Biochemist: The site on this Caulobacter riboflavin kinase mixes greasy helical surfaces with charged side chains and exposed loop backbone. How does a nanobody cover the greasy parts without burying polar groups that have no partner?

The target sequence: MRVIVGVVARGLQLGRQLGFPTANIPLAEEPPVRTGVYVVRSRLADGRAFFGVASVGCNPTIPKTAPVLEVWLFDFDEDIYDQMLSTELLAYLRPEEQFASVTALIDQVFADAEEARRYCKDHDLRLT

The starting nanobody: QVKLEESGGGLVQAGGSLRLSCAASERSSSYEGMAWFRQAPGAEREFVAVILLETDKTYYADSVKGRFTISRDNAKVTVYLQMNNLKREDTAVYFCAVLGSNGGRPGYGPKVYWGQGTQVTVSS

Folding the sequences together gives this model.
Amino acid sequence: MRVIVGVVARGLQLGRQLGFPTANIPLAEEPPVRTGVYVVRSRLADGRAFFGVASVGCNPTIPKTAPVLEVWLFDFDEDIYDQMLSTELLAYLRPEEQFASVTALIDQVFADAEEARRYCKDHDLRLT
Amino acid sequence: QVKLEESGGGLVQAGGSLRLSCAASERSSSYEGMAWFRQAPGAEREFVAVILLETDKTYYADSVKGRFTISRDNAKVTVYLQMNNLKREDTAVYFCAVLGSNGGRPGYGPKVYWGQGTQVTVSS
Repeated sequence: MRVIVGVVARGLQLGRQLGFPTANIPLAEEPPVRTGVYVVRSRLADGRAFFGVASVGCNPTIPKTAPVLEVWLFDFDEDIYDQMLSTELLAYLRPEEQFASVTALIDQVFADAEEARRYCKDHDLRLT
Repeated sequence: QVKLEESGGGLVQAGGSLRLSCAASERSSSYEGMAWFRQAPGAEREFVAVILLETDKTYYADSVKGRFTISRDNAKVTVYLQMNNLKREDTAVYFCAVLGSNGGRPGYGPKVYWGQGTQVTVSS
């Protein structure tokens, strides 16, 4: 129950403008897991896998949007729109947070990435 | 509202360097960050680097970390991107951006003000 599979969609403009999510995967109205930020391992349709950080939830900046999985893959710089992505949720990092400033938002996004990289290293996780 | 004026783009050989500059037409206390993005032909605009104006903290995309340096002029609302060891993959239109608060309301994301872009072309 810790794997989310879906087709990568175009994300919300705010997230894409800041370049933080690699992929946005629409979810059902009832997300399949607790909302929050996770350490992940995603696999592309071609079989390649990458670690990353992801959030599950609604965009707190744009109310009334459907829930999404927003994935930021490490060491990955390809446009995978309209491709299948399989994402395993490896660990829960924190609940969703609303930010009062751009500074707080950006600091936290990069802190999440550093924590996720440390988690993968500390648990000797492999991409295969 | 705010006008962003990029400069410093051009044609450069692989392995070379360029320095981009971007000046904002006005200062505002609502500006919290300045950033560079880029867009290659047929691709979506992607993040390159950001500097947070309160702390001067900087963050970089993985693809440019170690090669690019973002900085700013404290006396002016001007941001720079020093690009070293350029590769063909760095060919793109580079956009300057100012990241502003959205009225201070929680749950609203930043306002982003975009420049018109400057072309960087890296030849082999």

Structural biologist: The structures and outcomes we discuss all come from models, and none has been checked by experiment. Numbering runs sequentially along each chain, with no antibody scheme. At the start, the binder's CDR2 lies against the target helix carrying T103, I106 and F110, while CDR3 reaches target L18, T61 and V102. Each step is compared with the template, our best design up to that point.

Biochemist: How would Y108->L in the binder's CDR3 change the interaction?

Structural biologist: It likely wouldn't change it, by the prediction. The tyrosine only grazes target T61, and leucine finds no lasting partner, so there seems to be little at stake. Binder P110 also loses its packing against target L18. The template stays.

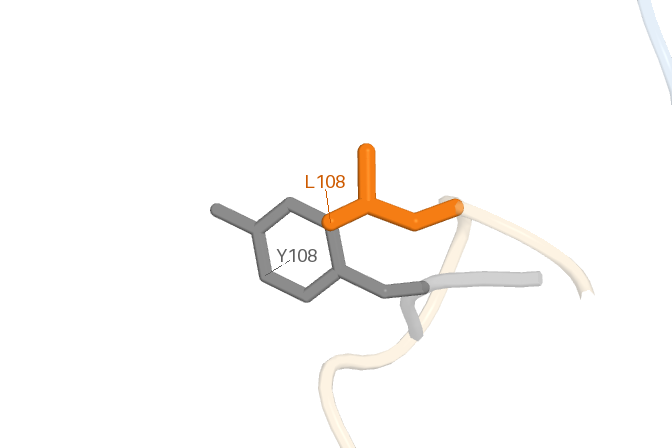
Binder swap Y108->L, with the old side chain gray and the new one orange; target residues, blue in these close-ups, are too distant to appear here. These views use one predicted model apiece and draw its polar contacts as dashes; a bond that most other predictions lack is treated as absent in the text.

Biochemist: True or false: P106->Y + G107->S, both in CDR3, changes binding very little.

Structural biologist: False; predicted binding deteriorates, and we drop the pair. In the template, binder P106 brushes target Q98 and F99, and the backbone of binder G107 hydrogen-bonds to target T61. The variant cannot be placed reliably. Both swaps add bulk and alter backbone preferences, so either might disturb the loop.

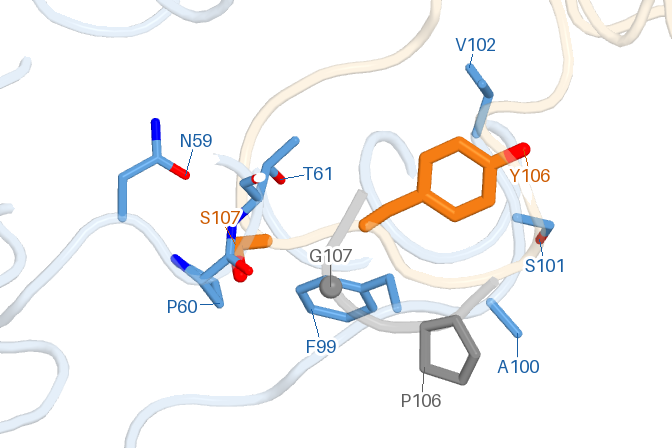
Binder P106->Y + G107->S overlaid on the template's pose, near target P60, T61 and F99.

Biochemist: Does G100->L, also in CDR3, reduce how well the binder holds on?

Structural biologist: Yes, the modelled hold is reduced, so glycine stays. It makes only glancing contact with target V102, and the leucine variant has no dependable placement. The contacts don't explain the loss; perhaps the loop needs glycine's small size or flexibility here.

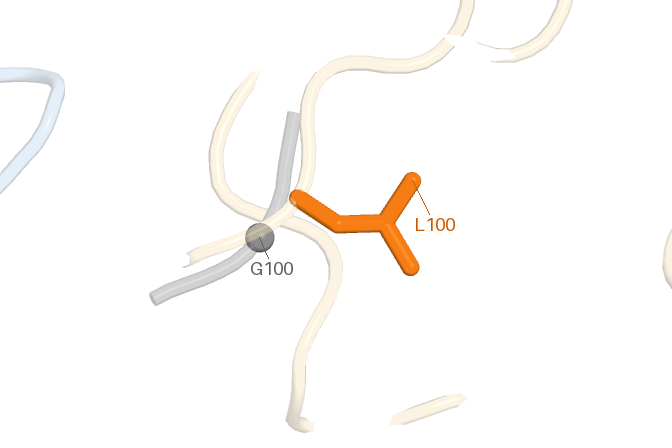
Binder G100->L, with no target residue near enough to be drawn.

Biochemist: What would L99->R + G107->R in CDR3 do to the interaction?

Structural biologist: It is predicted to weaken it, and neither swap is kept. Binder L99 rests against target L18 and V102, while binder G107 has its backbone bond to target T61. No convincing complex emerges with the arginines. A charge between those greasy residues is plausibly costly, but we can't separate the two swaps.

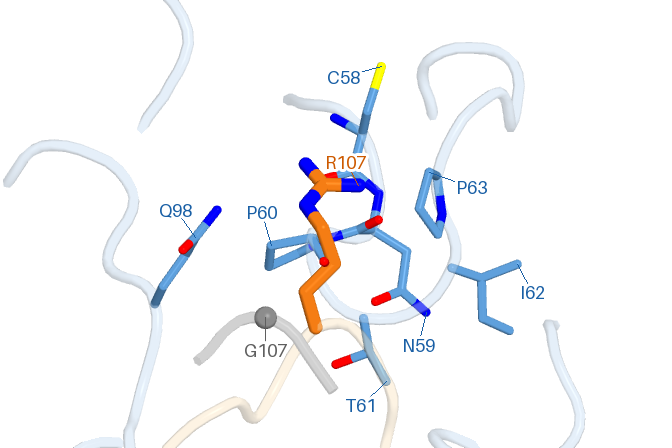
Binder G107->R overlaid on the template's pose, near target P60, T61, I62 and Q98.

Biochemist: True or false: L99->Y + G107->P + Y108->L in CDR3 leaves binding much as it is.

Structural biologist: False; predicted binding improves, and this becomes the template. Binder Y99 keeps leucine's contacts with target L18 and V102, extends to I106 and hydrogen-bonds to the L18 backbone. A ring with a polar tip seems well suited to a greasy patch edged by exposed backbone.

Binder P107 gives up the bond to target T61, and binder L108 merely skims target Q17 and T61. Framework F37 also loses its packing on target L18. The tyrosine is an attractive explanation, but the gain belongs to the three swaps together.

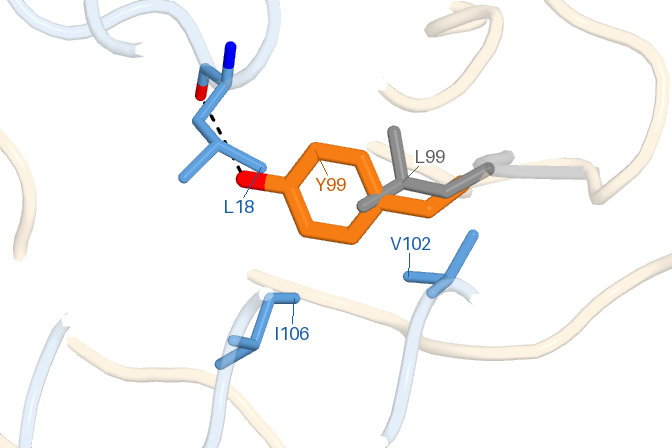
Binder L99->Y beside target L18, V102 and I106.

Biochemist: Does P106->G in CDR3 loosen the binder's hold?

Structural biologist: No, the computed hold becomes firmer, and the glycine joins the template. Proline lightly touches target P60 and Q98, and glycine touches T61 just as lightly, so direct contacts don't account for it. With proline now at binder position 107, a flexible neighbour may help the loop settle.

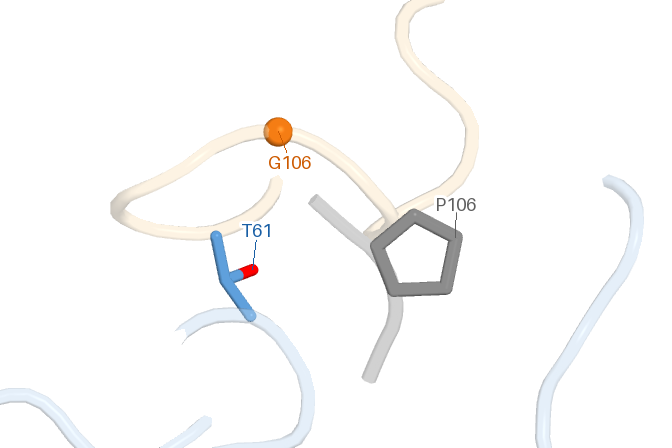
Binder P106->G near target T61, with the old binder overlaid on the new pose.

Biochemist: How would G109->R + V112->T in CDR3 affect the interaction?

Structural biologist: It would strengthen it, according to the model, and both swaps carry forward. Binder G109 has a backbone hydrogen bond to target Q17, whereas the arginine lies against target T61, with no salt bridge in evidence. Binder V112 hardly reaches target Q17 and L18, but threonine hydrogen-bonds to the Q17 backbone.

Elsewhere, binder P107 now packs against target T61, binder L108 gains target F99, and binder E32 adds a hydrogen bond to target T103. That suggests a broader reseating of the interface.

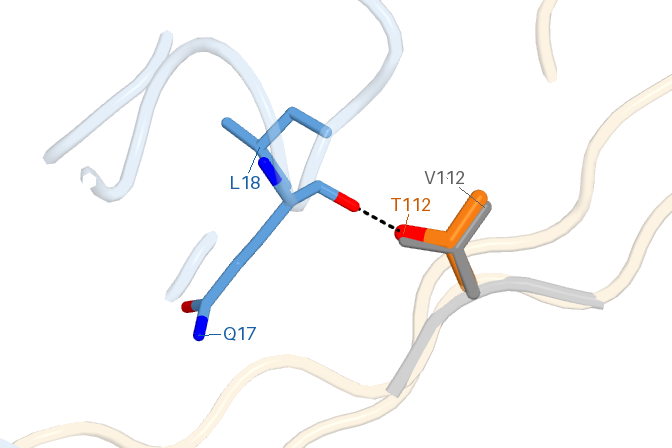
Binder V112->T beside target Q17 and L18.

Biochemist: True or false: L52->R in CDR2 + Y99->L + L108->I in CDR3 makes little difference to binding.

Structural biologist: False; predicted binding deteriorates sharply, and the template stands. Binder L52 covers target T103 and I106, binder Y99 bridges target L18, V102 and I106, and binder L108 by now nestles among target F99, S101, V102 and L105. The variant has no trustworthy pose. It puts charge on a largely nonpolar surface, removes tyrosine's hydroxyl and moves a branch point in a packed side chain, any of which could hurt.

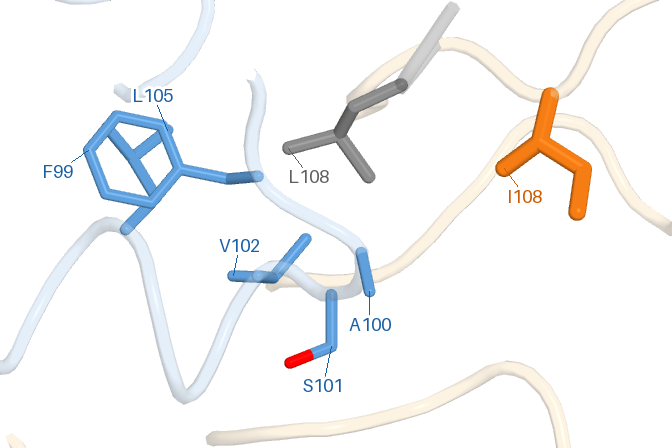
Binder L108->I overlaid on the template's pose, among target F99, S101, V102 and L105.

Biochemist: Does E32->D in CDR1 + G104->S + P107->L in CDR3 reduce the hold?

Structural biologist: Yes, the expected hold is reduced, so we discard them. Binder E32 packs against target S101 and V102 and hydrogen-bonds to the backbone of V102 and T103, as well as to T103 itself. This is the start of a helix, where free backbone NH groups welcome a carboxylate. The shorter aspartate retains only the V102 contacts.

Binder position 104 has no regular partner either way, and leucine at 107 trades proline's packing on target T61 for faint contact with T61 and F99. Lost reach and looser packing may both contribute.

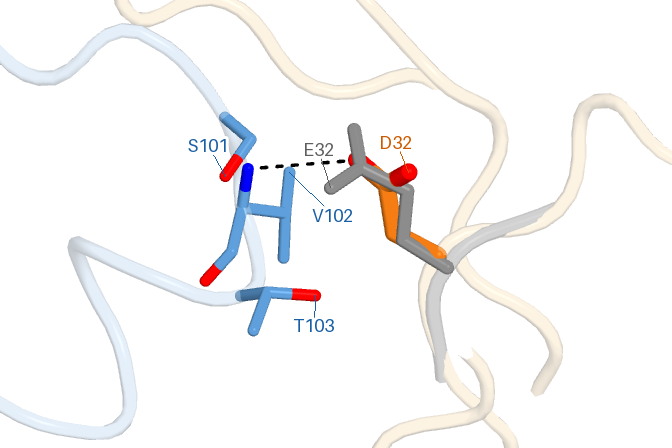
Binder E32->D beside target S101, V102 and T103.

Biochemist: How would E32->M + Y59->M + R109->S, one swap in each CDR, change the interaction?

Structural biologist: It is predicted to weaken it greatly, and none is kept. The model finds no secure arrangement. Methionine can't reproduce the carboxylate bonds of binder E32, and serine is much shorter than the arginine resting on target T61. Binder Y59 lies across target I106, D107 and F110 and hydrogen-bonds to D107, so methionine there gives up both ring and hydroxyl. We can't apportion the damage.

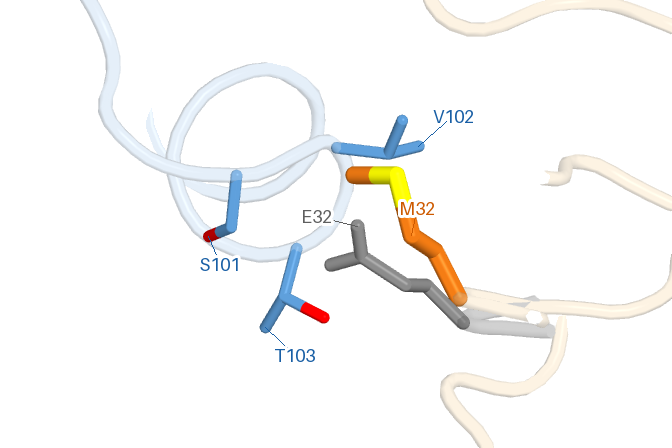
Binder E32->M overlaid on the template's pose, beside target S101, V102 and T103.

Biochemist: True or false: E32->R in CDR1 + L52->K in CDR2 hardly alters binding.

Structural biologist: False; computed binding falls steeply, with no credible pose, and the template is unchanged. Arginine offers hydrogen-bond donors where the target's V102 and T103 backbone needs an acceptor. Lysine brings charge to where binder L52 covers target T103 and I106. Both look mismatched, despite the acidic target D107 nearby, though neither is isolated.

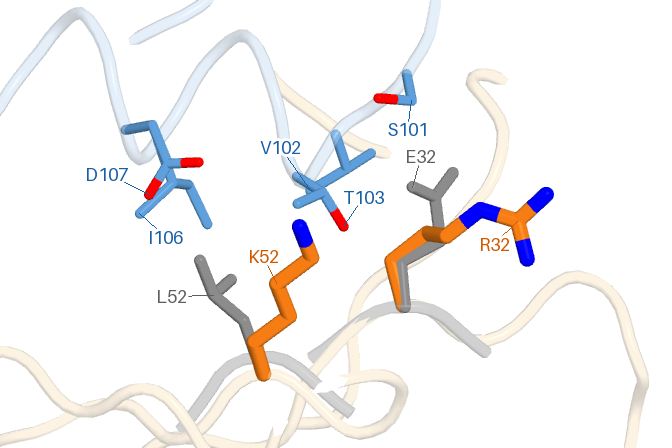
Binder E32->R + L52->K overlaid on the template's pose, near target V102, T103, I106 and D107.

Biochemist: Does Y59->F in CDR2 + Y99->T in CDR3 reduce the binder's grip?

Structural biologist: Yes, the predicted grip is greatly reduced, so both tyrosines stay. The variant's placement is uncertain. Phenylalanine keeps the ring but lacks the hydroxyl for target D107. Threonine has a hydroxyl but is probably too short to span target L18, V102 and I106 as binder Y99 does. Either loss might be responsible.

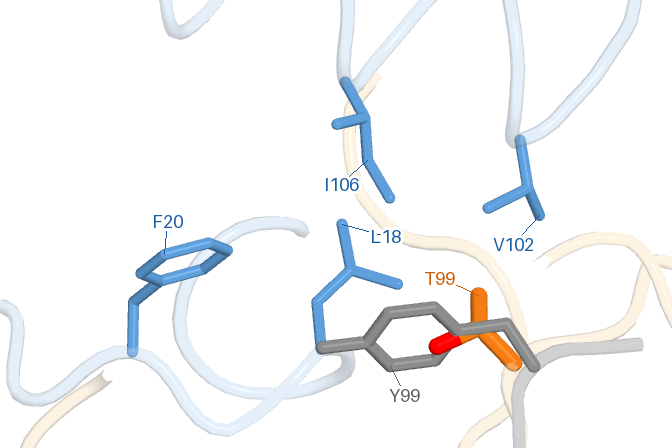
Binder Y99->T overlaid on the template's pose, near target L18, F20, V102 and I106.

Biochemist: What would T112->V in CDR3 do on its own?

Structural biologist: It likely wouldn't change the modelled interaction, and the template keeps threonine. Valine exchanges the hydrogen bond to the target Q17 backbone for packing against target L18, apparently an even trade. Since this undoes half of G109->R + V112->T at no clear cost, the arginine probably supplies most of that earlier gain.

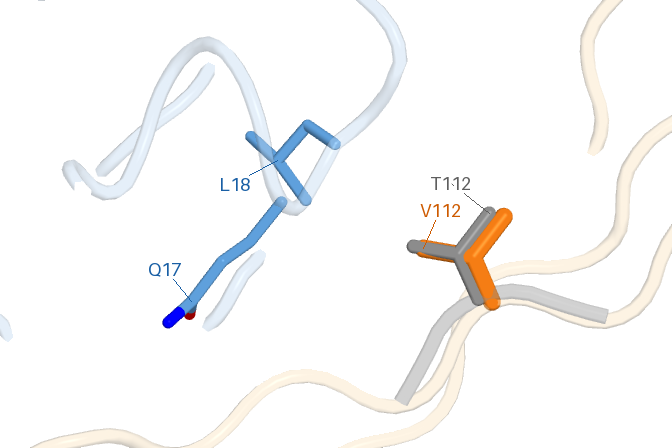
Binder T112->V beside target Q17 and L18.

Biochemist: True or false: Y59->N in CDR2 changes binding very little.

Structural biologist: False; predicted binding deteriorates severely, and we keep tyrosine. No reliable pose remains. Asparagine can hydrogen-bond, but it probably can neither cover target I106 and F110 nor reach D107 in the same way. This lone swap shows that the position matters, without separating the ring's role from the hydroxyl's.

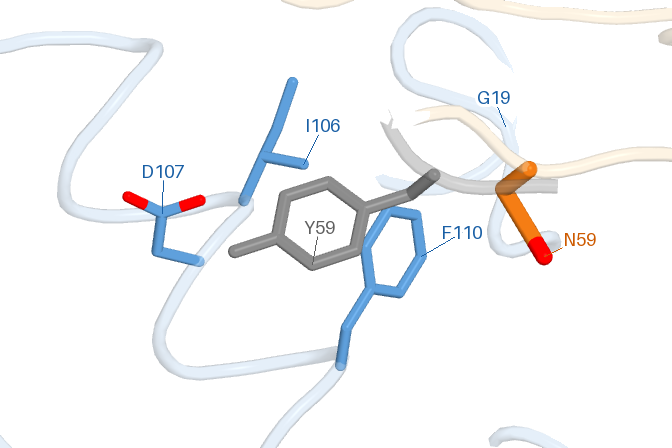
Binder Y59->N near target I106, D107 and F110.

Biochemist: Does L52->Y in CDR2 reduce the hold?

Structural biologist: Yes, the modelled hold is much reduced, and leucine stays. Its packing against target T103 and I106 gives way to a complex the model can't settle on. Together with the arginine and lysine variants, this suggests a spot suited to a compact nonpolar side chain, with little room for anything longer.

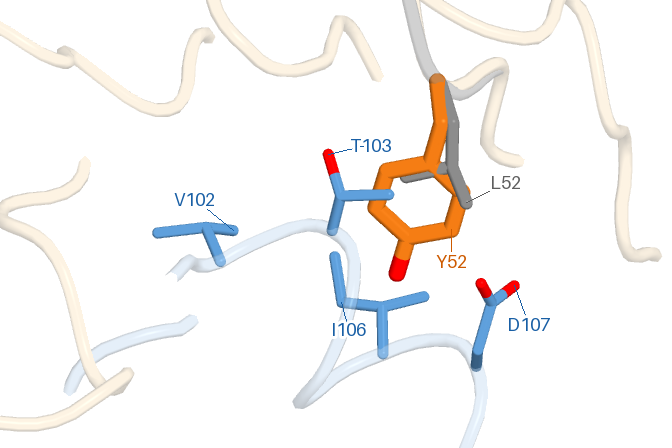
Binder L52->Y overlaid on the template's pose, near target V102, T103, I106 and D107.

Biochemist: How would G104->F + P107->T in CDR3 change the interaction?

Structural biologist: It is expected to weaken it, so neither is adopted. Phenylalanine at binder position 104 finds no stable partner, just like glycine. Threonine only grazes target T61, where binder P107 packs against it. As with leucine at 107, lost packing or loop rigidity could be the cause, but both variants also replace binder G104.

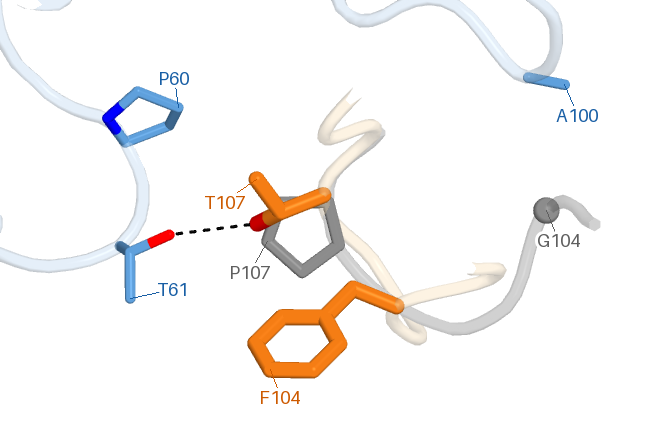
Binder G104->F + P107->T near target P60, T61 and A100.

Biochemist: Which design comes out best overall?

Structural biologist: The template carrying L99->Y + P106->G + G107->P + Y108->L + G109->R + V112->T, all in CDR3. It is predicted to bind far better than the start, with moderate confidence in the modelled interface.

Its sequence: QVKLEESGGGLVQAGGSLRLSCAASERSSSYEGMAWFRQAPGAEREFVAVILLETDKTYYADSVKGRFTISRDNAKVTVYLQMNNLKREDTAVYFCAVYGSNGGRGPLRPKTYWGQGTQVTVSS

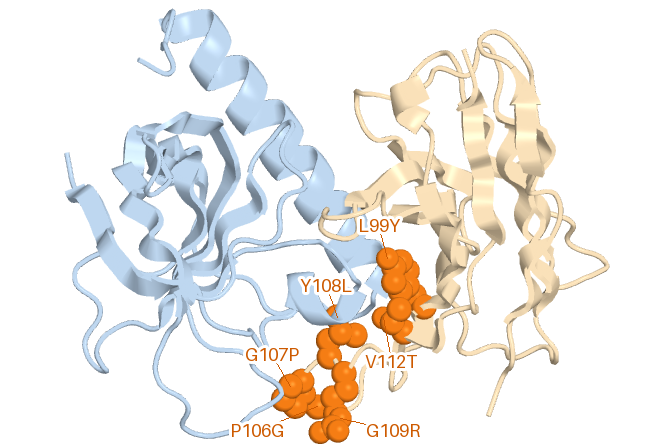
The whole final complex, with the target pale blue, the binder pale orange and side chains that differ from the start as orange spheres.

Biochemist: So what does this target want from a binder?

Structural biologist: The predictions favor close nonpolar cover of target L18, V102, I106 and F110, with hydrogen bonds at the edges. The clearest preferences are a compact leucine at binder 52 and tyrosine at binder 59, which also reaches target D107. Combined swaps support tyrosine at binder 99, bonding to the target L18 backbone, and glutamate at binder 32, long enough to cap the helix at target V102 and T103.

In the rest of CDR3, they favor glycine at 100 and 106, with P107 and R109 against target T61 and L108 beside target F99 and L105. Binder 112 accepts threonine or valine. The framework adds F47 against target F110 and salt bridges from E44 and D62 to target R16 and R117, though no swap probes these.

The predictions argue against positive charge at binder 32, 52 or 99, bulk at 52 or 100, and shorter side chains at 32, 59 or 99, with the caution that many of those swaps appear only in combination.